Target, a response regulator transcription factor from Telluribacter (possibly a single domain of it): MSVILVYEDDLHLQELLIQVVRKEFTVCIGKNPQQMQEEVNEVGPALILLDNMMEADVAREVLADYRAETPSPIPVVLFTAHANGASIAEYIGADDYIAKPFQLLELRRKLRELAKKGQ

Starting nanobody, numbered sequentially along the chain: EVQLQESGGGLVQAGGSLRLSCAASGRSISDLVMGWFRQAPGKEREFVAEITAEIDFTYYADSVKGRFTISRDNAKNTVYLQMNSLKPEDTAVYYCAAKELFGAPYDYWGQGTQVTVSS

Modelled complex:
């Protein structure tokens, strides 16, 4: 089963994500997004879901470093409640974004779509 | 637009059980996220339990985990909170609430039902 690596501090949302995709994906909760390359190498995910846990400038640097160190980078998707989610995703170099709040079936469909692109 | 009416509150001895009901009208709860909150005198309203549409994901506050169970009956348009092993700390007005999207604020609220747990 393909793995989604998730950087999210909210335990409620972590449990939801695990359950929403359990039939198709294993969710692995990432420990430190600033060590993304190491965690990606260990986990082998099809998709990285990054909550807005870091300042945008820090996230931009982390993603740039990740891509420089990874020959075939996994899609990184920003998971955000920010009104300017698309602009923030572009600034940090994320491949796409998912807005909060959301409908559960729409979230499942989007995650499946994005994870397919990473394979 | 949905209207919510709680029932089933009352006085119960510590260690006892009580089942709260939340009858909804105006629209089906089958595609809503439903929740229970409580407010003790002089305290802020706090989250108790949540059940989502479609996949029946449930989530509980740590203080009630293992003792309370949220459930729904879409045919009766009703949500329940089964409360077991009640403690005096559970004394509060209990509110049913609803929202359309996961991650959004709850928009619809009932009037509340009093639960009093005597030692």

Every structure and binding outcome here comes from computation, not from experiment.

## Design 1: position 52

The swap is p.Thr52Phe, in the binder's CDR2, where threonine rests against target Leu104. Consider this swap, which is predicted to improve binding. It becomes the current lead.

Phe52 keeps target Leu104 and reaches Leu105, probably because a large nonpolar ring covers leucines better than a small, partly polar side chain. Elsewhere, binder Ile55 meets target Arg108, the Thr58 backbone hydrogen-bonds to target Gln19, and binder Phe102 trades target Leu13 for Leu104. Binder Phe57 loses target His12.

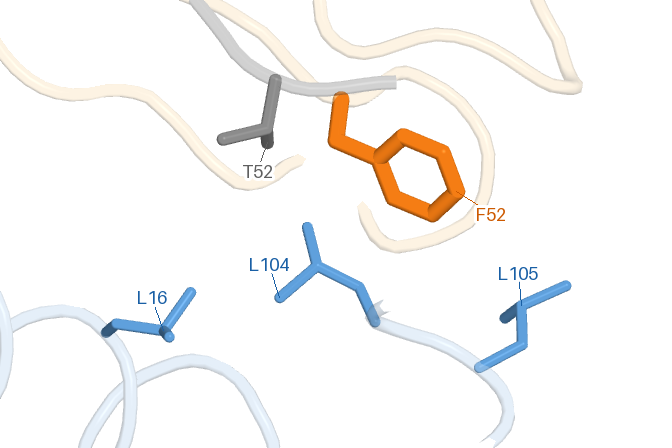
The p.Thr52Phe swap beside target Leu16, Leu104 and Leu105, with the old side chain gray, the new one orange and target residues blue. Only one of the repeated predictions is pictured each time, with dashes for its possible hydrogen bonds; only those that persist from model to model count as bonds in the text.

## Design 2: positions 56, 58 and 102

The swaps are p.Asp56Gly+p.Thr58Pro+p.Phe102Leu. In CDR2, Asp56 grazes target Gln19 and Arg22, and Thr58 has its backbone bond to Gln19. In CDR3, binder Phe102 contacts target His12, Leu16, Phe102 and Leu104, and the two Phe102 backbones share a hydrogen bond.

Put simply, the set makes this binder stick far less tightly in the prediction. No reliable placement emerges. Glycine may loosen CDR2 and proline may distort it, but the three effects cannot be separated.

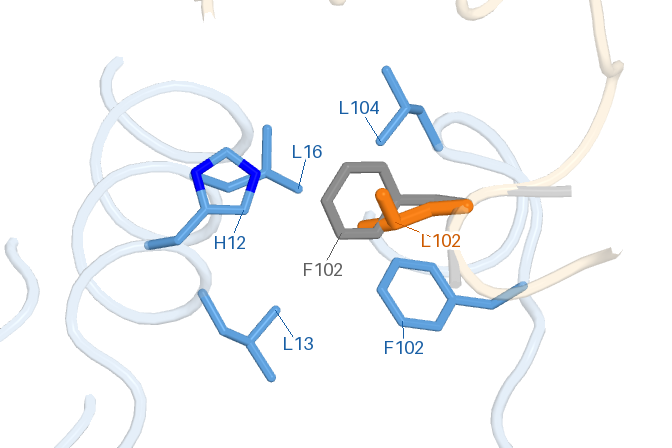
The p.Phe102Leu swap with target His12, Leu13, Leu16, Phe102 and Leu104.

## Design 3: position 57

The swap p.Phe57Leu replaces a CDR2 ring that lies against target Leu16 and Gln19. For this binder, it is predicted to hinder binding severely.

The model cannot settle on a bound arrangement. Leucine is still hydrophobic, so this helical surface probably needs the breadth and flatness of the ring as well.

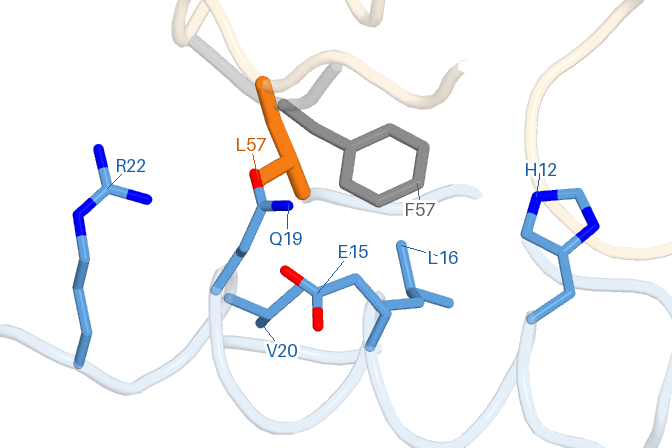
The p.Phe57Leu variant laid onto the earlier design's pose, with target His12, Glu15, Leu16, Gln19, Val20 and Arg22.

## Design 4: position 50

Binder Glu50, in CDR2, hydrogen-bonds to target His12, and the swap is p.Glu50Ile. Consider this change, which is expected to worsen binding greatly.

No trustworthy complex results. Isoleucine's side chain cannot hydrogen-bond, so the histidine likely loses a polar partner that helps position the binder.

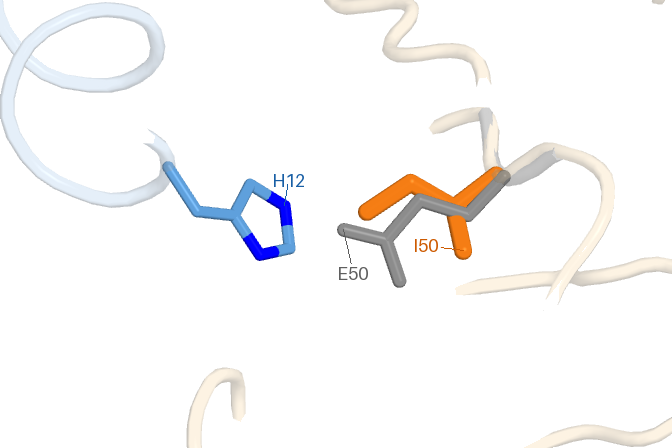
The p.Glu50Ile swap with target His12.

## Design 5: positions 57, 59 and 100

The swaps are p.Phe57Asn+p.Tyr59Arg+p.Glu100Thr. In CDR2, Phe57 covers target Leu16 and Gln19, and Tyr59 covers His12 and Glu15. Glu100 in CDR3 only brushes target Gln103.

Put simply, the modelled binder sticks much less tightly, and its position becomes uncertain. Exchanging two rings for polar side chains plausibly strips cover from the target helix, though no swap is isolated.

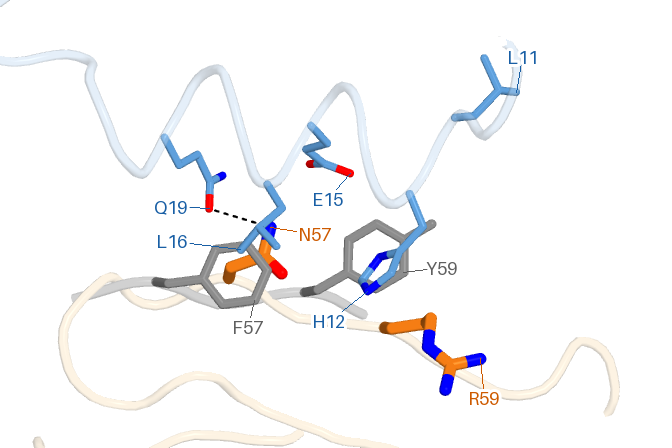
The p.Phe57Asn+p.Tyr59Arg swaps with target Leu11, His12, Glu15, Leu16 and Gln19.

## Design 6: position 58

The swap is p.Thr58Gln, at the CDR2 residue whose backbone bonds to target Gln19. For this binder, it is predicted to be about binding-neutral, and the current lead stays.

Gln58 makes the same hydrogen bond. The side chain probably matters little here because the main chain supplies the contact.

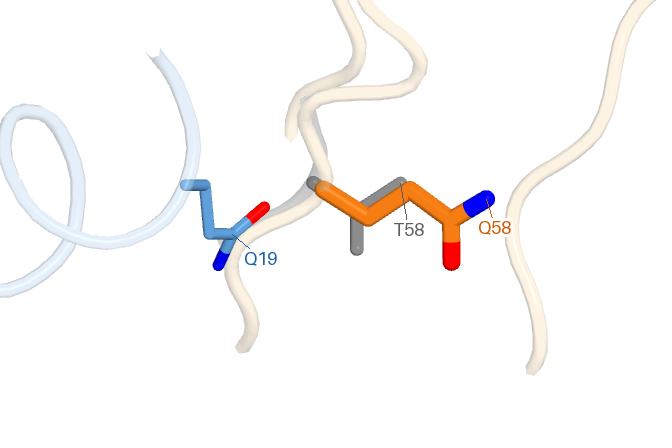
The p.Thr58Gln swap with target Gln19.

## Design 7: position 102

The swap p.Phe102Pro replaces the CDR3 ring that touches target His12, Leu16, Phe102 and Leu104, at the residue bonded backbone to backbone with target Phe102. Consider this swap, which improves predicted binding by a wide margin. It joins Phe52 in the current lead.

Pro102 keeps the backbone bond and the contact with target Phe102 but gives up the rest. Binder Glu50 and framework residue Phe47 now press against target His12, and binder Glu54 shifts from target Leu105 to Leu104. Binder Phe52 loses target Leu105, and Ile55 loses target Arg108.

Proline has no amide hydrogen, so its carbonyl must accept the backbone bond. Its rigid ring may hold CDR3 in a suitable shape, while its smaller size may let other residues approach His12.

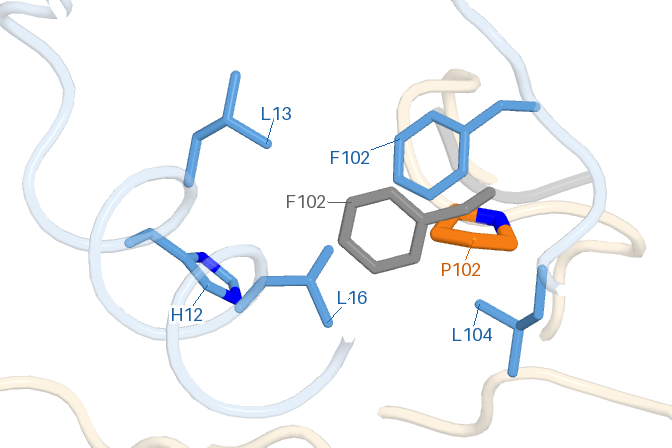
The p.Phe102Pro swap with target His12, Leu13, Leu16, Phe102 and Leu104.

## Design 8: positions 54, 57 and 59

The swaps, all in CDR2, are p.Glu54Thr+p.Phe57Leu+p.Tyr59Phe. Glu54 leans on target Leu104, Phe57 now spans target His12, Glu15, Leu16 and Gln19, and Tyr59 meets target Leu11, His12 and Glu15.

Put simply, the combination is expected to make this binder stick far less tightly. It finds no dependable placement. Leu57 alone had that effect in design 3 and could be enough here, leaving the other swaps unjudged.

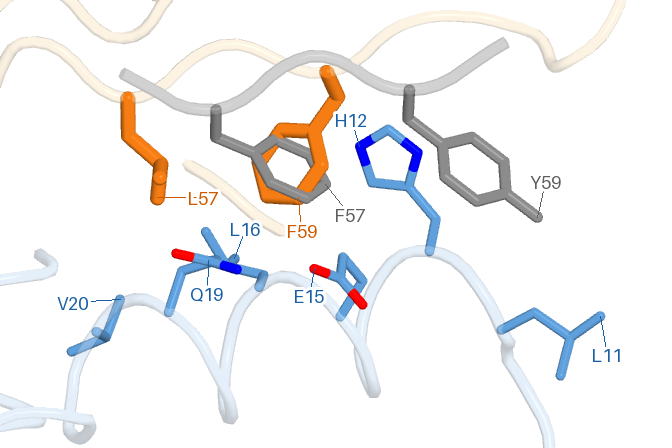
The p.Phe57Leu+p.Tyr59Phe swaps with target Leu11, His12, Glu15, Leu16, Gln19 and Val20.

## Design 9: positions 56, 57 and 102

The swaps are p.Asp56Gln+p.Phe57Gly+p.Pro102Leu. Binder Asp56 skims target Gln19, Phe57 lies along the helix from His12 to Gln19, and Pro102 holds target Phe102 by contact and backbone bond.

For this binder, the set strongly hinders predicted binding, and no clear pose remains. Glycine removes the ring and leucine removes proline's constraint. Either could be costly, as could the change at 56.

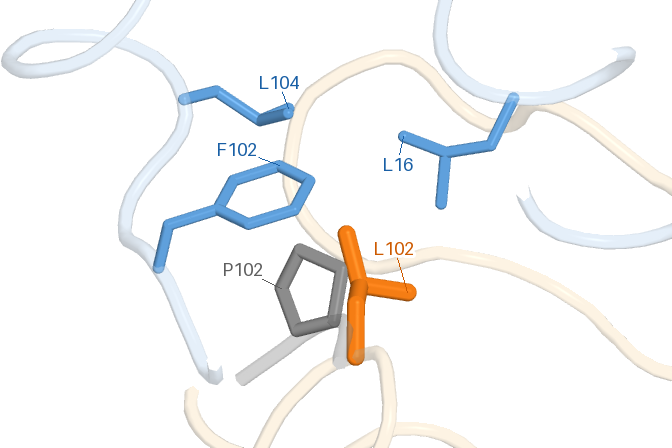
The p.Pro102Leu swap with target Leu16, Phe102 and Leu104.

## Design 10: positions 52, 54 and 57

The swaps are p.Phe52Leu+p.Glu54Thr+p.Phe57Leu. Binder Phe52 and Glu54 both meet target Leu104, while Phe57 covers His12, Glu15, Leu16 and Gln19. Consider this trio, which is computed to worsen binding sharply.

The model cannot place the binder with confidence. All three side chains shrink, probably thinning the CDR2 surface, but with Leu57 present the result says little about positions 52 and 54.

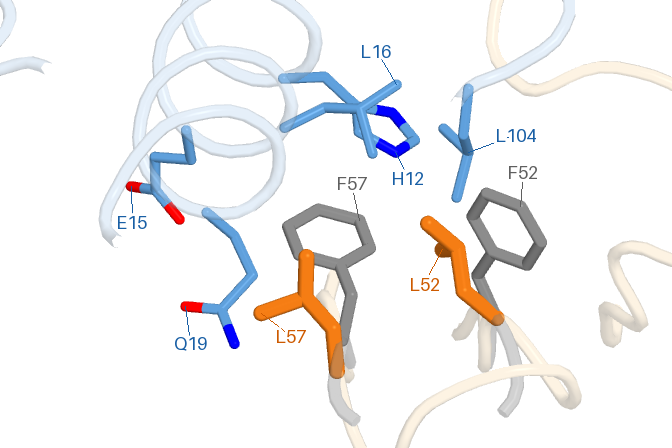
The p.Phe52Leu+p.Phe57Leu swaps laid onto the earlier design's pose, with target His12, Glu15, Leu16, Gln19 and Leu104.

## Design 11: position 56

The swap p.Asp56Ser changes a CDR2 residue with only a glancing contact to target Gln19. Put simply, it is predicted to make this binder stick far less tightly.

Ser56 has no lasting contact with the target. Binder Ile55 loses a backbone hydrogen bond to target Gln19, and Glu50 no longer nestles against target His12. Binder Leu101 gains target Phe102, and Pro102 gains target Leu16.

The aspartate's own contact hardly explains so large a drop. It may instead shape the CDR2 turn, which would also fit the multi-swap designs carrying glycine or glutamine here.

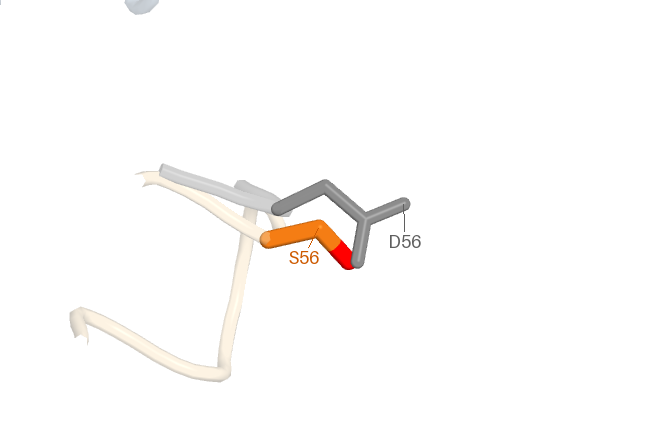
The p.Asp56Ser swap, with no target residue close enough to be drawn.

## Design 12: position 101

The swap is p.Leu101Asn, in CDR3, where the leucine sits against target Pro101 and Gln103. For this binder, the change is expected to hinder binding.

Asn101 only brushes target Phe102 and Gln103. Binder Pro102 gains target Leu16 but loses its backbone bond to target Phe102. A nonpolar side chain likely suits the target's proline better and helps keep the two loops aligned for that bond.

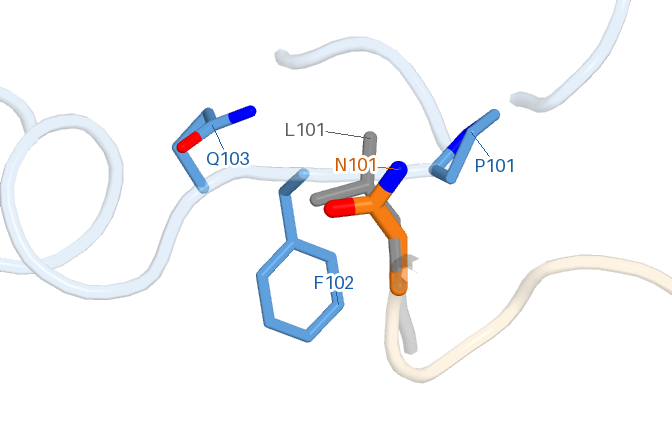
The p.Leu101Asn swap with target Pro101, Phe102 and Gln103.

## Design 13: positions 50, 57 and 102

The swaps are p.Glu50Phe+p.Phe57Arg+p.Pro102Leu. Binder Glu50 touches and hydrogen-bonds to target His12, Phe57 covers the same helix, and Pro102 is bonded to the target Phe102 backbone. Consider these swaps, which together make predicted binding much worse.

No credible complex forms in the model. The histidine's partner, the ring and the proline all go at once. Each looked valuable in earlier designs, so none can be singled out.

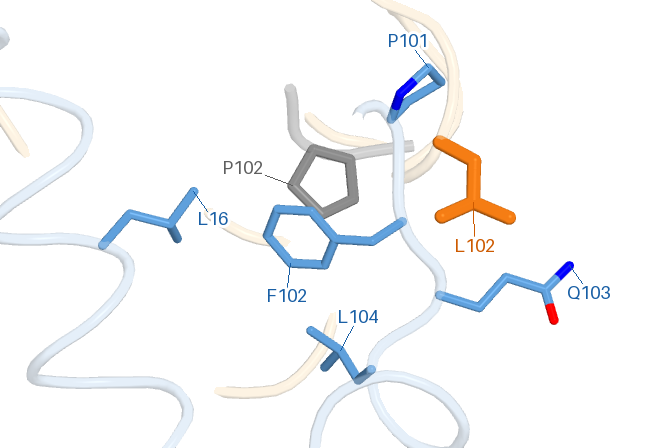
The p.Pro102Leu swap laid onto the earlier design's pose, with target Leu16, Pro101, Phe102, Gln103 and Leu104.

## Design 14: position 59

The swap p.Tyr59Leu replaces the CDR2 residue lying over target Leu11, His12 and Glu15. Put simply, the binder is computed to stick much less tightly.

Its placement becomes unreliable. A shorter, branched side chain probably cannot cover this stretch of helix as a flat ring does.

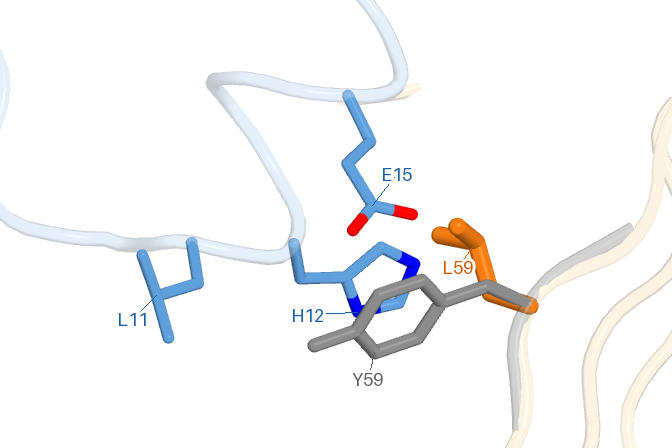
The p.Tyr59Leu variant laid onto the earlier design's pose, with target Leu11, His12 and Glu15.

## Design 15: positions 30, 33 and 58

The swaps are p.Ser30Asp+p.Val33Ile+p.Thr58Tyr. Ser30 and Val33 lie in CDR1 and Thr58 in CDR2, and none has a persistent target contact in the current lead. For this binder, the combination is predicted to help binding, and all three swaps are carried forward.

The new residues make no lasting contact either, but binder Phe52 now reaches target Leu16. A subtle repositioning of the loops is possible. The contacts do not show which swap is responsible.

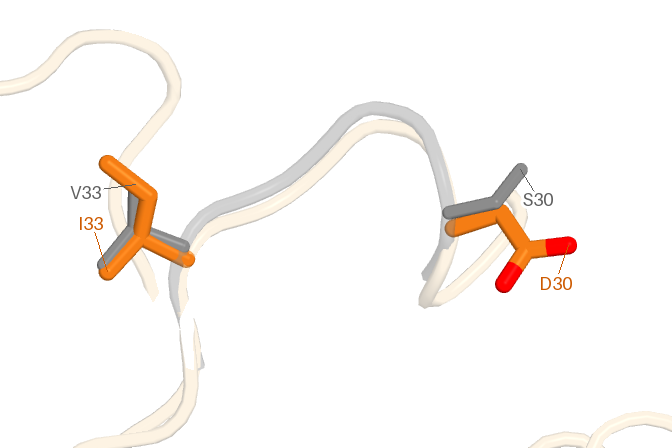
The p.Ser30Asp+p.Val33Ile swaps, with no target residue near enough to be drawn.

## Design 16: positions 52, 102 and 103

The swaps are p.Phe52Leu+p.Pro102Ile+p.Gly103Leu. Binder Phe52 bridges target Leu16 and Leu104, and Pro102 touches and bonds to target Phe102. Gly103 in CDR3 skims target Lys100, Pro101 and Phe102. Consider this set, which is predicted to worsen binding greatly.

Leu52 merely grazes target Leu16. Ile102 keeps the backbone bond and touches target Leu16, Phe102 and Leu104, while Leu103 meets target Leu13, Lys100 and Phe102. Binder Ile55 gains target Leu104, but Phe47 and Glu50 no longer press on target His12.

The added contacts evidently do not compensate. A bulkier, less constrained CDR3 may displace the binder from His12, or the lost ring at 52 may be the main cost.

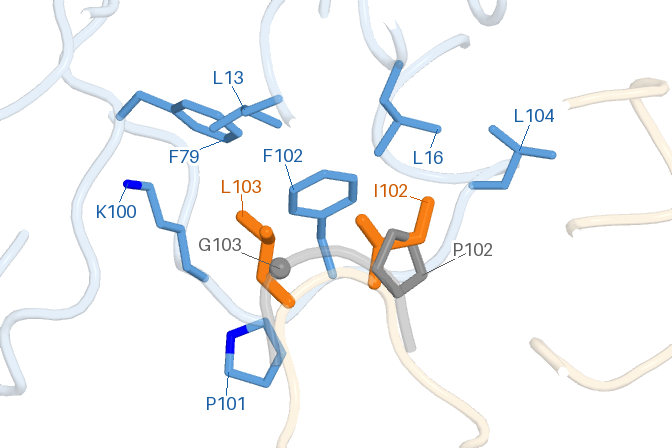
The p.Pro102Ile+p.Gly103Leu swaps with target Leu13, Leu16, Phe79, Lys100, Pro101, Phe102 and Leu104.

## Design 17: position 59

The swap p.Tyr59Phe removes the hydroxyl from the ring over target Leu11, His12 and Glu15. Put simply, the modelled binder sticks about as well as before, and the current lead keeps Tyr59.

Phe59 touches the same residues. Together with the leucine result in design 14, this suggests that the ring matters and the hydroxyl is dispensable.

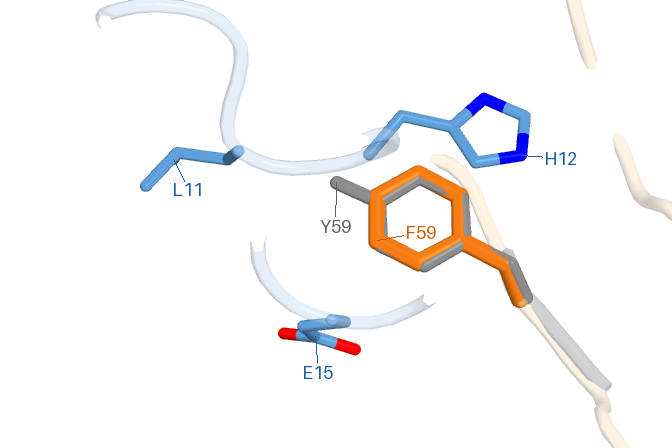
The p.Tyr59Phe swap with target Leu11, His12 and Glu15.

## The final design

Design 15 is the best overall, carrying p.Ser30Asp+p.Val33Ile+p.Thr52Phe+p.Thr58Tyr+p.Phe102Pro. Its modelled interface is confident, and its predicted binding is far better than that of the starting nanobody.

Final sequence: EVQLQESGGGLVQAGGSLRLSCAASGRSIDDLIMGWFRQAPGKEREFVAEIFAEIDFYYYADSVKGRFTISRDNAKNTVYLQMNSLKPEDTAVYYCAAKELPGAPYDYWGQGTQVTVSS

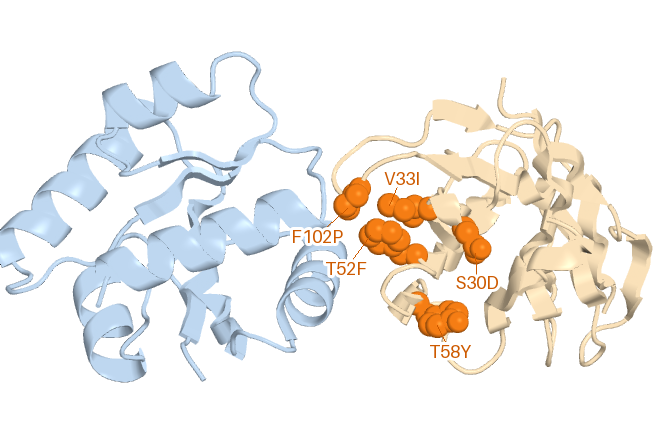
The whole final complex, with the target pale blue, the binder pale orange and side chains that differ from the start shown as orange spheres.

## What this target wants

Along the target helix from Leu11 to Val20, the predictions favor aromatic rings from CDR2: phenylalanine at binder 57, and tyrosine or phenylalanine at 59. Phenylalanine is also favored over threonine at 52, where it bridges target Leu16 and Leu104. Target His12 is best served by a hydrogen bond from binder Glu50, with Phe47 alongside. Binder Ile55 meets target Gln19 and Val20, and Glu54 meets Leu104, though neither was tested alone.

At the target loop from Lys100 to Gln103, the predictions favor a nonpolar leucine at binder 101 and a compact, rigid proline at 102 that keeps the backbone bond to target Phe102. Binder Ala104 adds a contact with target Pro101.

They disfavor leucine in place of the rings at 57 and 59, a nonpolar residue at 50, asparagine at 101, and replacing Asp56 despite its faint contact. Extra bulk at 102 and 103 is suspect, although bulk at 103 was tried only alongside other swaps. Position 58 offers more freedom, tolerating glutamine and carrying tyrosine in the final design.